Designing a minibinder against the bacterial Fe/S biogenesis protein NfuA

Target sequence: MLTITEAAEKKIAELVTESEKPVKGLRIGARLDPAQQVDYKLAFIADDQIADDDQIANFAGFDVYMDPDSADLLAEARVDYVDGLMGSGFKIERPRKMPAHLSGPVAEAVHRVIETQVNPGVASHGGVVTLVDVKDNKVFIQMGGGCQGCGQADVTLRDGIVRMIQEAVPEIDEVVDATDHASGENPYYQ

Starting binder sequence: SRERARRYGEEVKRRLERRYGRRVRTRVKEVVKKGKRYLVVEVYMEMEFGFMKIADLVLDEKGRLTLILSLRNGYAYLDDELLDFFLN

Co-folded model of the target and the binder:
């Protein structure tokens, strides 16, 4: 089930209550792209922006509307409202698991370094790295998020990711970037 | 109208640049979906290694503006200034 922290629930309820516009609730959208990472969108919507097949989650002071595909992806998600160095904002997270076809100590070590070192580092720059495969001493990854909008940043970030993985898992002799940047569907154009 | 979308983008850019001291870039594009036309103002903010999309402002045929906050990979924030601009 989608969960919303007390802080986020309070903030959303305040925004809805204090809005001068007729806000009915919050639409949360989620899409899984080819890199198997999830992109989230939040929108405050009016009554006539609710779809007949929306799934609804009720909270104190507002409802959340999700299209069916998004509802499936959001079932394990957690919404929070956090204070950061750049200001306050919303954060949505899903637990990440190692790809089901991978096993063994090298794959586990690679997964661990990606989730505990690589992803925290790239998240500060708006990015994320997804483990795709580990075989023949090679790691296959996909990169997503904001770092894909600049060619120079992509190269520098990629080199840093490669270094982090190889330093943590010396058995890896190559890191392959399999990223594909396809446009995602926006549910608010409907 | 496209002029209206441009004005929304310039106002959002001005507010965000004032609040955060970072460069903001906007881009207006037209999207047609299920026979309806939308003008989308993509809003990007400059980060250490480049511009990151943080929001879309979607203007529909009725003139209604919808703010869509981007939380790519679950790691993003958006502050009260942009929300206040949109909601009030």
């Amino acid at each position: 089930m989608l969960t919303i922290t007390e802080a986020a629930e309070k903030k959303i309820a305040e925004l809805v209550t204090e809005s001068e516009k007729p806000v009915k609730g919050l639409r949360i959208g989620a899409r899984l792209d080819p890199a198997q990472q999830v992109d989230y969108k939040l929108a405050f919507i009016a009554d006539d922006q609710i779809a007949d097949d929306d799934q609804i989650a009720n909270f104190a002071g507002f409802d959340v509307y999700m299209d069916p595909d998004s509802a499936d992806l959001l079932a394990e998600a957690r919404v929070d409202y956090v204070d950061g160095l750049m200001g306050s904002g919303f954060k949505i997270e899903r637990p990440r698991k190692m790809p089901a076809h991978l096993s063994g100590p090298v794959a586990e070590a690679v997964h661990r370094v990606i989730e505990t070192q690589v992803n925290p580092g790239v998240a500060s720059h708006g990015g994320v790295v997804t483990l795709v495969d580990v075989k023949d001493n090679k790691v296959f990854i996909q990169m997503g998020g904001g770092c894909q909008g600049c060619g120079q940043a992509d190269v520098t970030l990629r080199d840093g990711i490669v270094r982090m993985i190889q330093e943590a898992v010396p058995e890896i002799d190559e890191v392959v970037d399999a990223t594909d940047h396809a446009s995602g569907e926006n549910p608010y154009y409907q | 109208s496209r002029e209206r979308a441009r004005r929304y983008g310039e106002e959002v850019k001005r507010r965000l640049e004032r609040r955060y001291g970072r460069r903001v870039r906007t881009r207006v594009k037209e999207v047609v979906k299920k026979g309806k036309r939308y003008l989308v103002v993509e809003v990007y903010m400059e980060m250490e290694f480049g511009f990151m999309k943080i929001a879309d402002l979607v203007l529909d045929e009725k003139g209604r503006l919808t703010l869509i906050l981007s939380l790519r990979n679950g790691y993003a924030y958006l502050d009260d200034e942009l929300l206040d601009f949109f909601l009030n």

Every structure and binding outcome here is a computed prediction, not a measurement.

Q: How do R64K and L67I affect the starting design?

A: The mutant underperforms in silico and is dropped. Binder Arg64 forms a salt bridge with target Asp48 and a hydrogen bond to Gln49, while Leu67, on the same strand, only grazes the target. Lysine may serve two partners less well than arginine, but the mutant cannot be placed reliably.

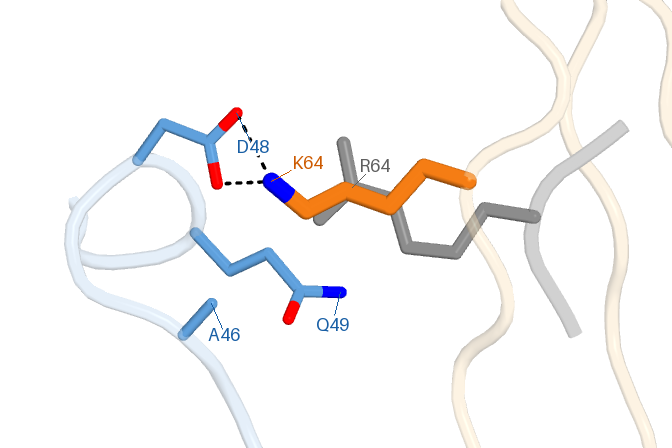
R64K near target Asp48 and Gln49, with the old side chain gray, the new one orange and target residues blue. In every panel, a dashed line is a polar contact in that particular model; a bond that most other predictions lack is treated as absent in the text.

Q: What about L67V, L71K and L83E?

A: This mutant is predicted to bind more weakly than the start, and its pose shifts. On the binder's fourth strand, Leu71 nestles against target Tyr40, Leu42, Phe90, Lys91 and Ile92. Lysine hydrogen-bonds to the target backbone but loses that packing. Binder Glu83 meets target Leu15 but approaches the like-charged Glu18, and Val67 stays peripheral. Lost packing and repulsion could both contribute.

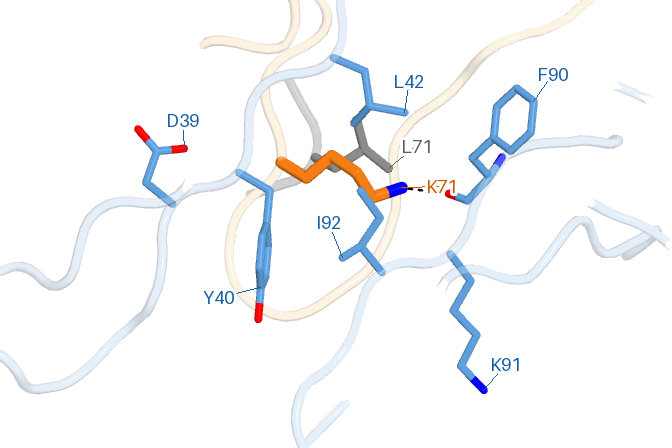
L71K among target Tyr40, Leu42, Phe90 and Ile92.

Q: What do K33R and A76S do?

A: The mutant is predicted to bind far more tightly and becomes the best design so far. Binder loop residue Ala76 only brushes target Phe90, whereas serine hydrogen-bonds to its backbone through both main chain and hydroxyl. Binder Arg33 gives up lysine's contacts, including a salt bridge to target Glu185. Serine seems the likelier cause, though neither mutation is tested alone.

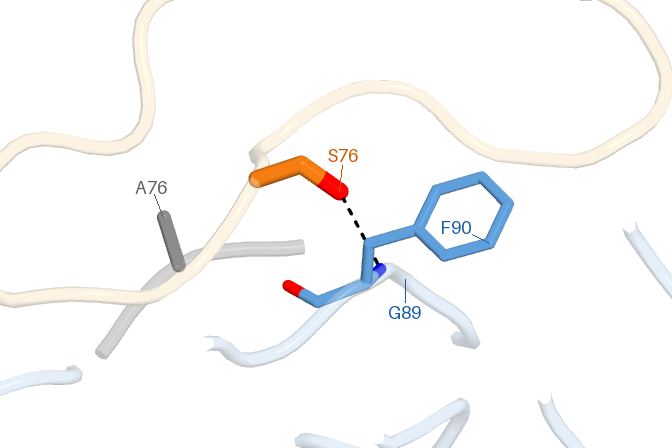
A76S beside target Gly89 and Phe90.

Q: With those two carried forward, how do G50I and L71W fare?

A: Binding becomes much less likely, by the model, and no reliable pose emerges. Binder Gly50 lies near target Gly146 and Cys147, and Leu71 already fits against a hydrophobic patch. Either larger side chain could crowd the interface.

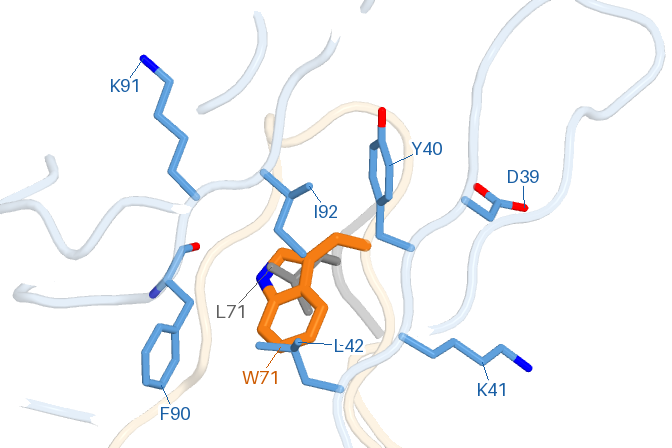
L71W, overlaid on the earlier pose, near target Tyr40, Leu42, Phe90 and Ile92.

Q: What follows from F49M, R64L and L87A?

A: The mutant performs about the same in silico and is not kept. In the binder, Met49 loosens phenylalanine's hold around target His125 and Cys147, Leu64 trades the Asp48 salt bridge for contact with Lys21, and Ala87 leaves Leu15 and Phe44 while touching Ser19 and Glu20. The pose shifts, and new contacts, including a backbone bond from binder Leu67 to target Phe44, may compensate.

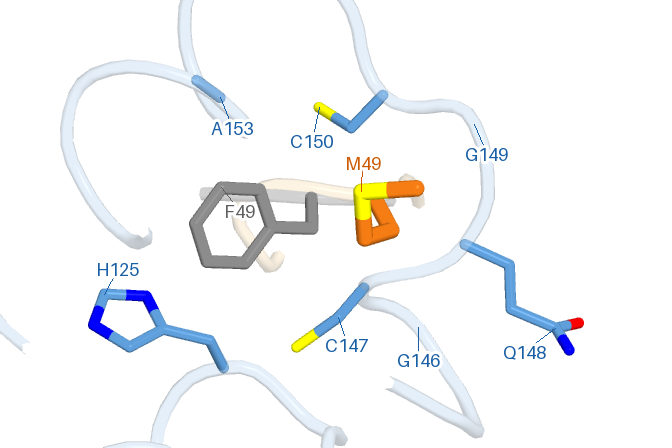
F49M near target His125, Cys147 and Ala153.

Q: How does pairing L71K with Y75W turn out?

A: The pair is predicted to destabilize the complex greatly, leaving its geometry uncertain. Lysine again puts a charge where binder Leu71 meets hydrophobic residues, a plausible cost. Tryptophan may also fit poorly where binder Tyr75 rests on target Val82 and Lys91.

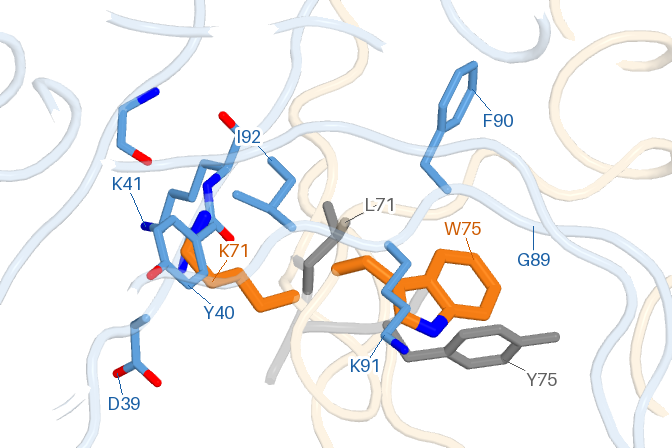
L71K and Y75W, overlaid on the earlier pose, near target Tyr40, Phe90 and Lys91.

Q: What happens with I68L, L69F and N88F?

A: The mutant underperforms badly in silico. Binder Ile68 and Leu69 lie against target Lys41 and Leu42, and the terminal Asn88 hydrogen-bonds to the backbone of target Glu20. Phenylalanine's side chain cannot make that bond, and the other mutations may disturb the strand's fit, but there is no dependable pose to check.

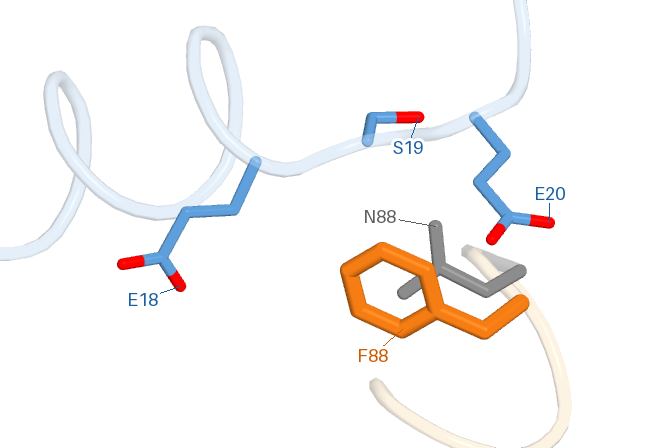
N88F beside target Glu18, Ser19 and Glu20.

Q: And R72K, S76A and Y77H?

A: Much weaker binding is predicted. In this binder loop, Lys72 loses arginine's salt bridge to target Asp39, and Ala76 keeps the backbone bond to target Phe90 but lacks the hydroxyl's bond. Binder His77 bonds to the backbone of target Met86 and Ser88, whereas tyrosine reaches Ala123. The new bonds apparently do not offset the losses.

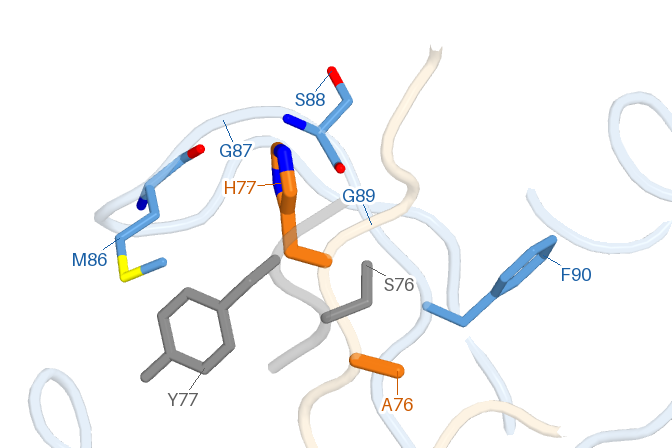
Y77H and S76A near target Met86, Ser88 and Phe90, with the old binder overlaid on the new pose.

Q: What is the effect of M52P, T66I and N73S?

A: By the model, this mutant is far less likely to bind. Binder Met52 and Asn73 both touch target Gly126, and neither replacement holds a steady contact. Binder Ile66 still meets target Gln49 but lacks threonine's hydrogen bond. Proline may also distort the binder's third strand.

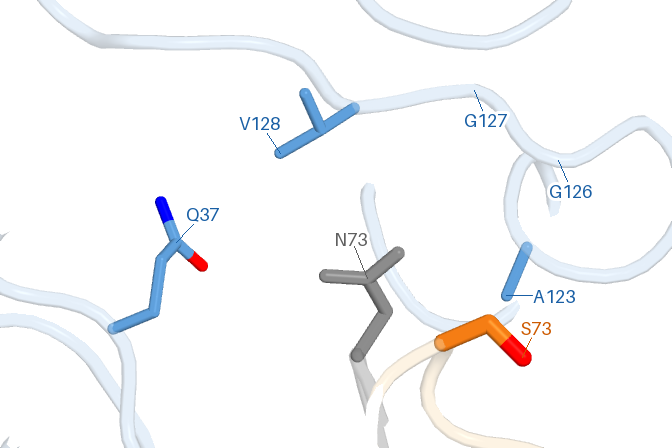
N73S near target Ala123, Gly126 and Val128.

Q: How do L71P, N73S and G74S compare with the best design so far?

A: They are predicted to destabilize the complex severely, and no trustworthy pose results. Binder Leu71 and Gly74 form backbone hydrogen bonds with target Tyr40 and Ile92, respectively. Proline lacks an amide hydrogen and serine is less flexible than glycine, so both links may suffer. Shortening binder Asn73 could again cost its contact with target Gly126.

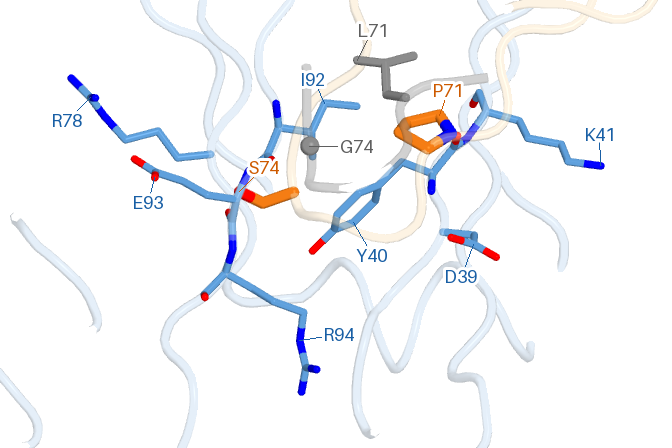
L71P and G74S, overlaid on the earlier pose, near target Tyr40 and Ile92.

Q: What comes of R19Q, R72K and F86L?

A: The mutant outperforms in silico and becomes the best design so far. Binder Lys72 retains the salt bridge to target Asp39 this time, Leu86 preserves a backbone bond to target Lys21, and Gln19 just reaches target Met86 and Gly87. Elsewhere, binder Leu83 settles against target Leu15 while binder Arg22 leaves Met86. These small changes do not clearly explain the gain.

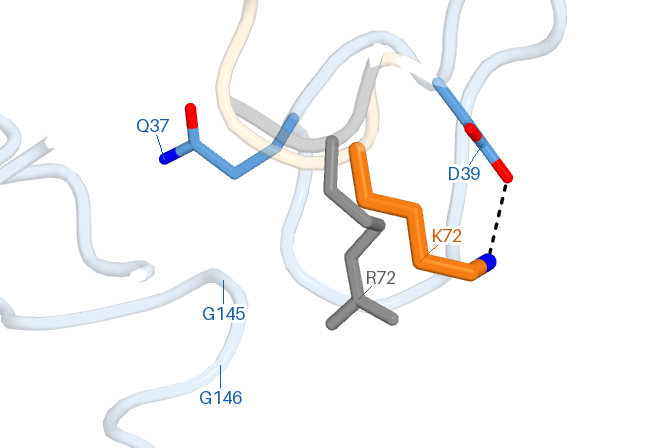
R72K near target Gln37 and Asp39.

Q: Building on that design, what do Y75F and L87K do?

A: The mutant is predicted to bind much more weakly. Binder Phe75 keeps tyrosine's contact with target Val82 and exchanges Lys91 for other neighbours. Binder Lys87 loses leucine's packing against target Leu15 and Phe44, and the adjacent Asn88 releases target Glu20. A charge probably suits that hydrophobic surface poorly, though Y75F may share the blame.

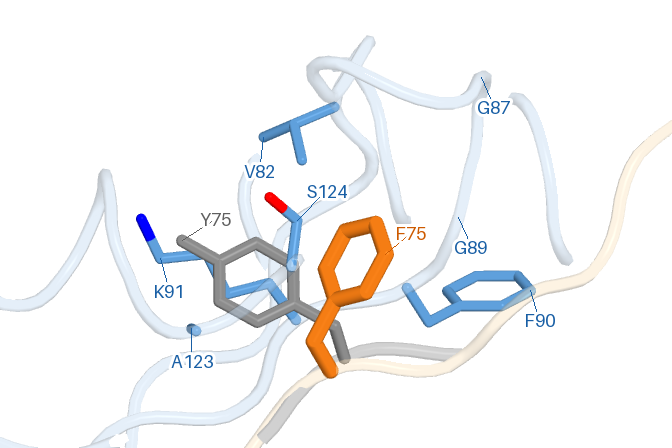
Y75F among target Val82, Gly89, Lys91 and Ala123.

Q: How about D56E, D79V and L83R?

A: The mutant underperforms in silico despite new contacts. Binder Glu56 and Arg83 gain salt bridges to target Lys41 and Glu18, and Val79 meets target Phe90. However, Arg83 sits near the positive target Lys11, and binder Leu69 and Leu87 lose packing against target Leu42 and Phe44. These costs may outweigh the added ion pairs.

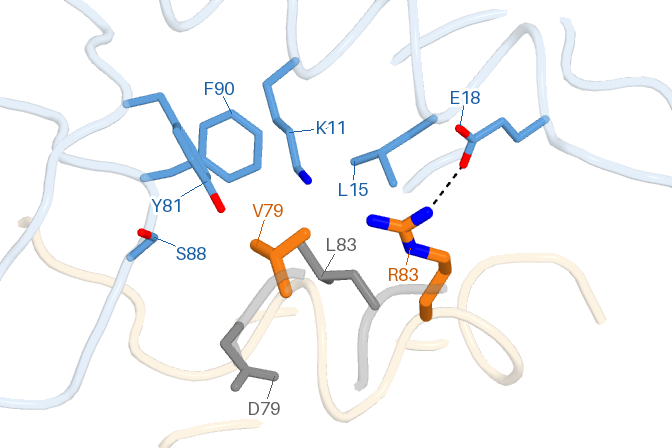
L83R and D79V near target Lys11, Leu15, Glu18 and Phe90.

Q: Where do L67W, S70Y and L71V lead?

A: They make binding far less likely, by the model. Binder Trp67 remains marginal, and Tyr70 gains contact with target Lys41. Binder Val71 keeps the backbone bond to target Tyr40 but no longer reaches Phe90, suggesting that leucine's length matters. Binder Asp84 also comes near target Glu18, a possible repulsion.

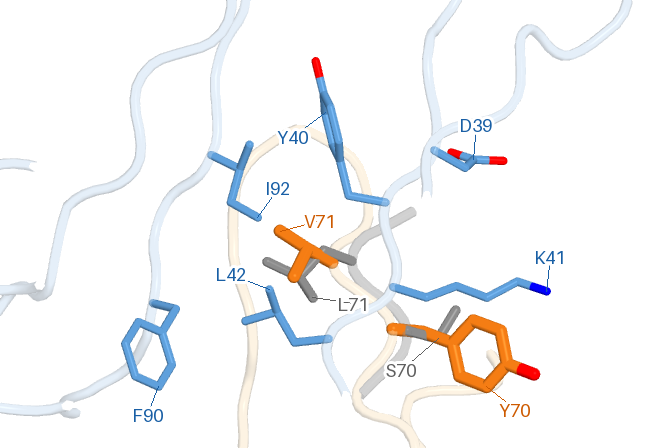
L71V and S70Y near target Tyr40, Lys41 and Phe90.

Q: What results from M47Y, L69P and L71I?

A: A large destabilization of the complex is predicted, with a shifted pose. Binder Pro69 still touches target Leu42 but loses the backbone bond to it, and Ile71 leaves the hydrophobic patch, only skimming target Gln37. Binder Tyr47 finds target Met86. Binder Leu67 now pairs with Leu42, so proline may have pushed the strand out of register.

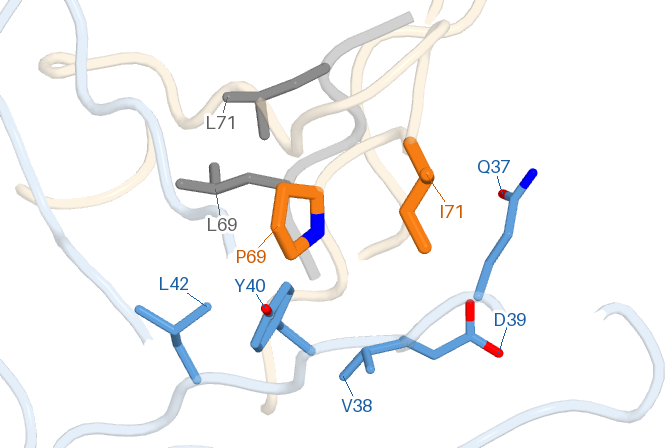
L71I and L69P near target Gln37, Tyr40 and Leu42, with the old binder overlaid on the new pose.

Q: How does the binder respond to F49K and D79V?

A: It underperforms by a wide margin in silico. Binder loop residue Phe49 lies against target Gly146, Cys147 and Leu157, whereas lysine finds no lasting partner, and nearby contacts with target His125 and Gly126 vanish. Binder Val79 gains contact with target Gly89 and Phe90. The loosened loop is a plausible cause, but both mutants carrying D79V underperform, so it may contribute too.

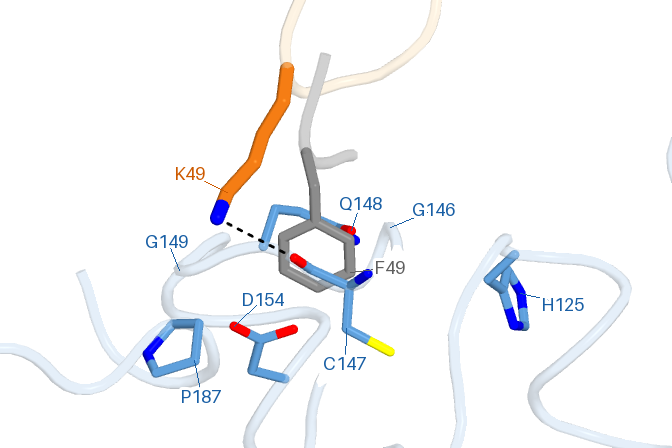
F49K near target His125, Gly146 and Cys147.

The best design overall carries R19Q, K33R, R72K, A76S and F86L. It is predicted to bind far more tightly than the start, with a confidently modelled interface.

Final sequence: SRERARRYGEEVKRRLERQYGRRVRTRVKEVVRKGKRYLVVEVYMEMEFGFMKIADLVLDEKGRLTLILSLKNGYSYLDDELLDFLLN

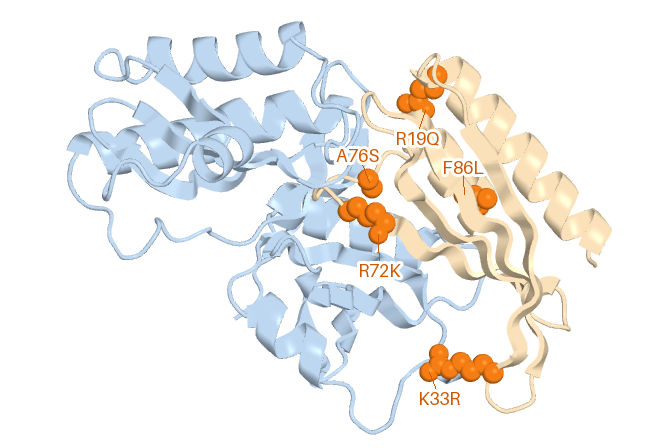
The final complex, with the target pale blue, the binder pale orange and side chains that differ from the start as orange spheres.

The predictions favor a binder that pairs with NfuA's backbone: binder Leu69 with target Leu42, Leu71 with Tyr40, Gly74 with Ile92 and Ser76 with Phe90, where the small hydroxyl adds another bond. They favor leucine at binder position 71, against target Tyr40, Leu42, Phe90 and Ile92. Every mutant replacing it underperforms, although each also carries other mutations.

Around this core, the favored design offers positive side chains at 64 and 72 to target Asp48 and Asp39, a hydroxyl at 66 to Gln49, and an acid at 80 to Lys11. Hydrophobic binder residues at 49, 83 and 87 cover nonpolar target surface, though one mutant changes 49, 64 and 87 together at no clear cost. With the caution that no mutation is tested alone, the predictions argue against charges at 49, 71, 83 and 87, proline in the contacting strands, and extra bulk along the fourth strand.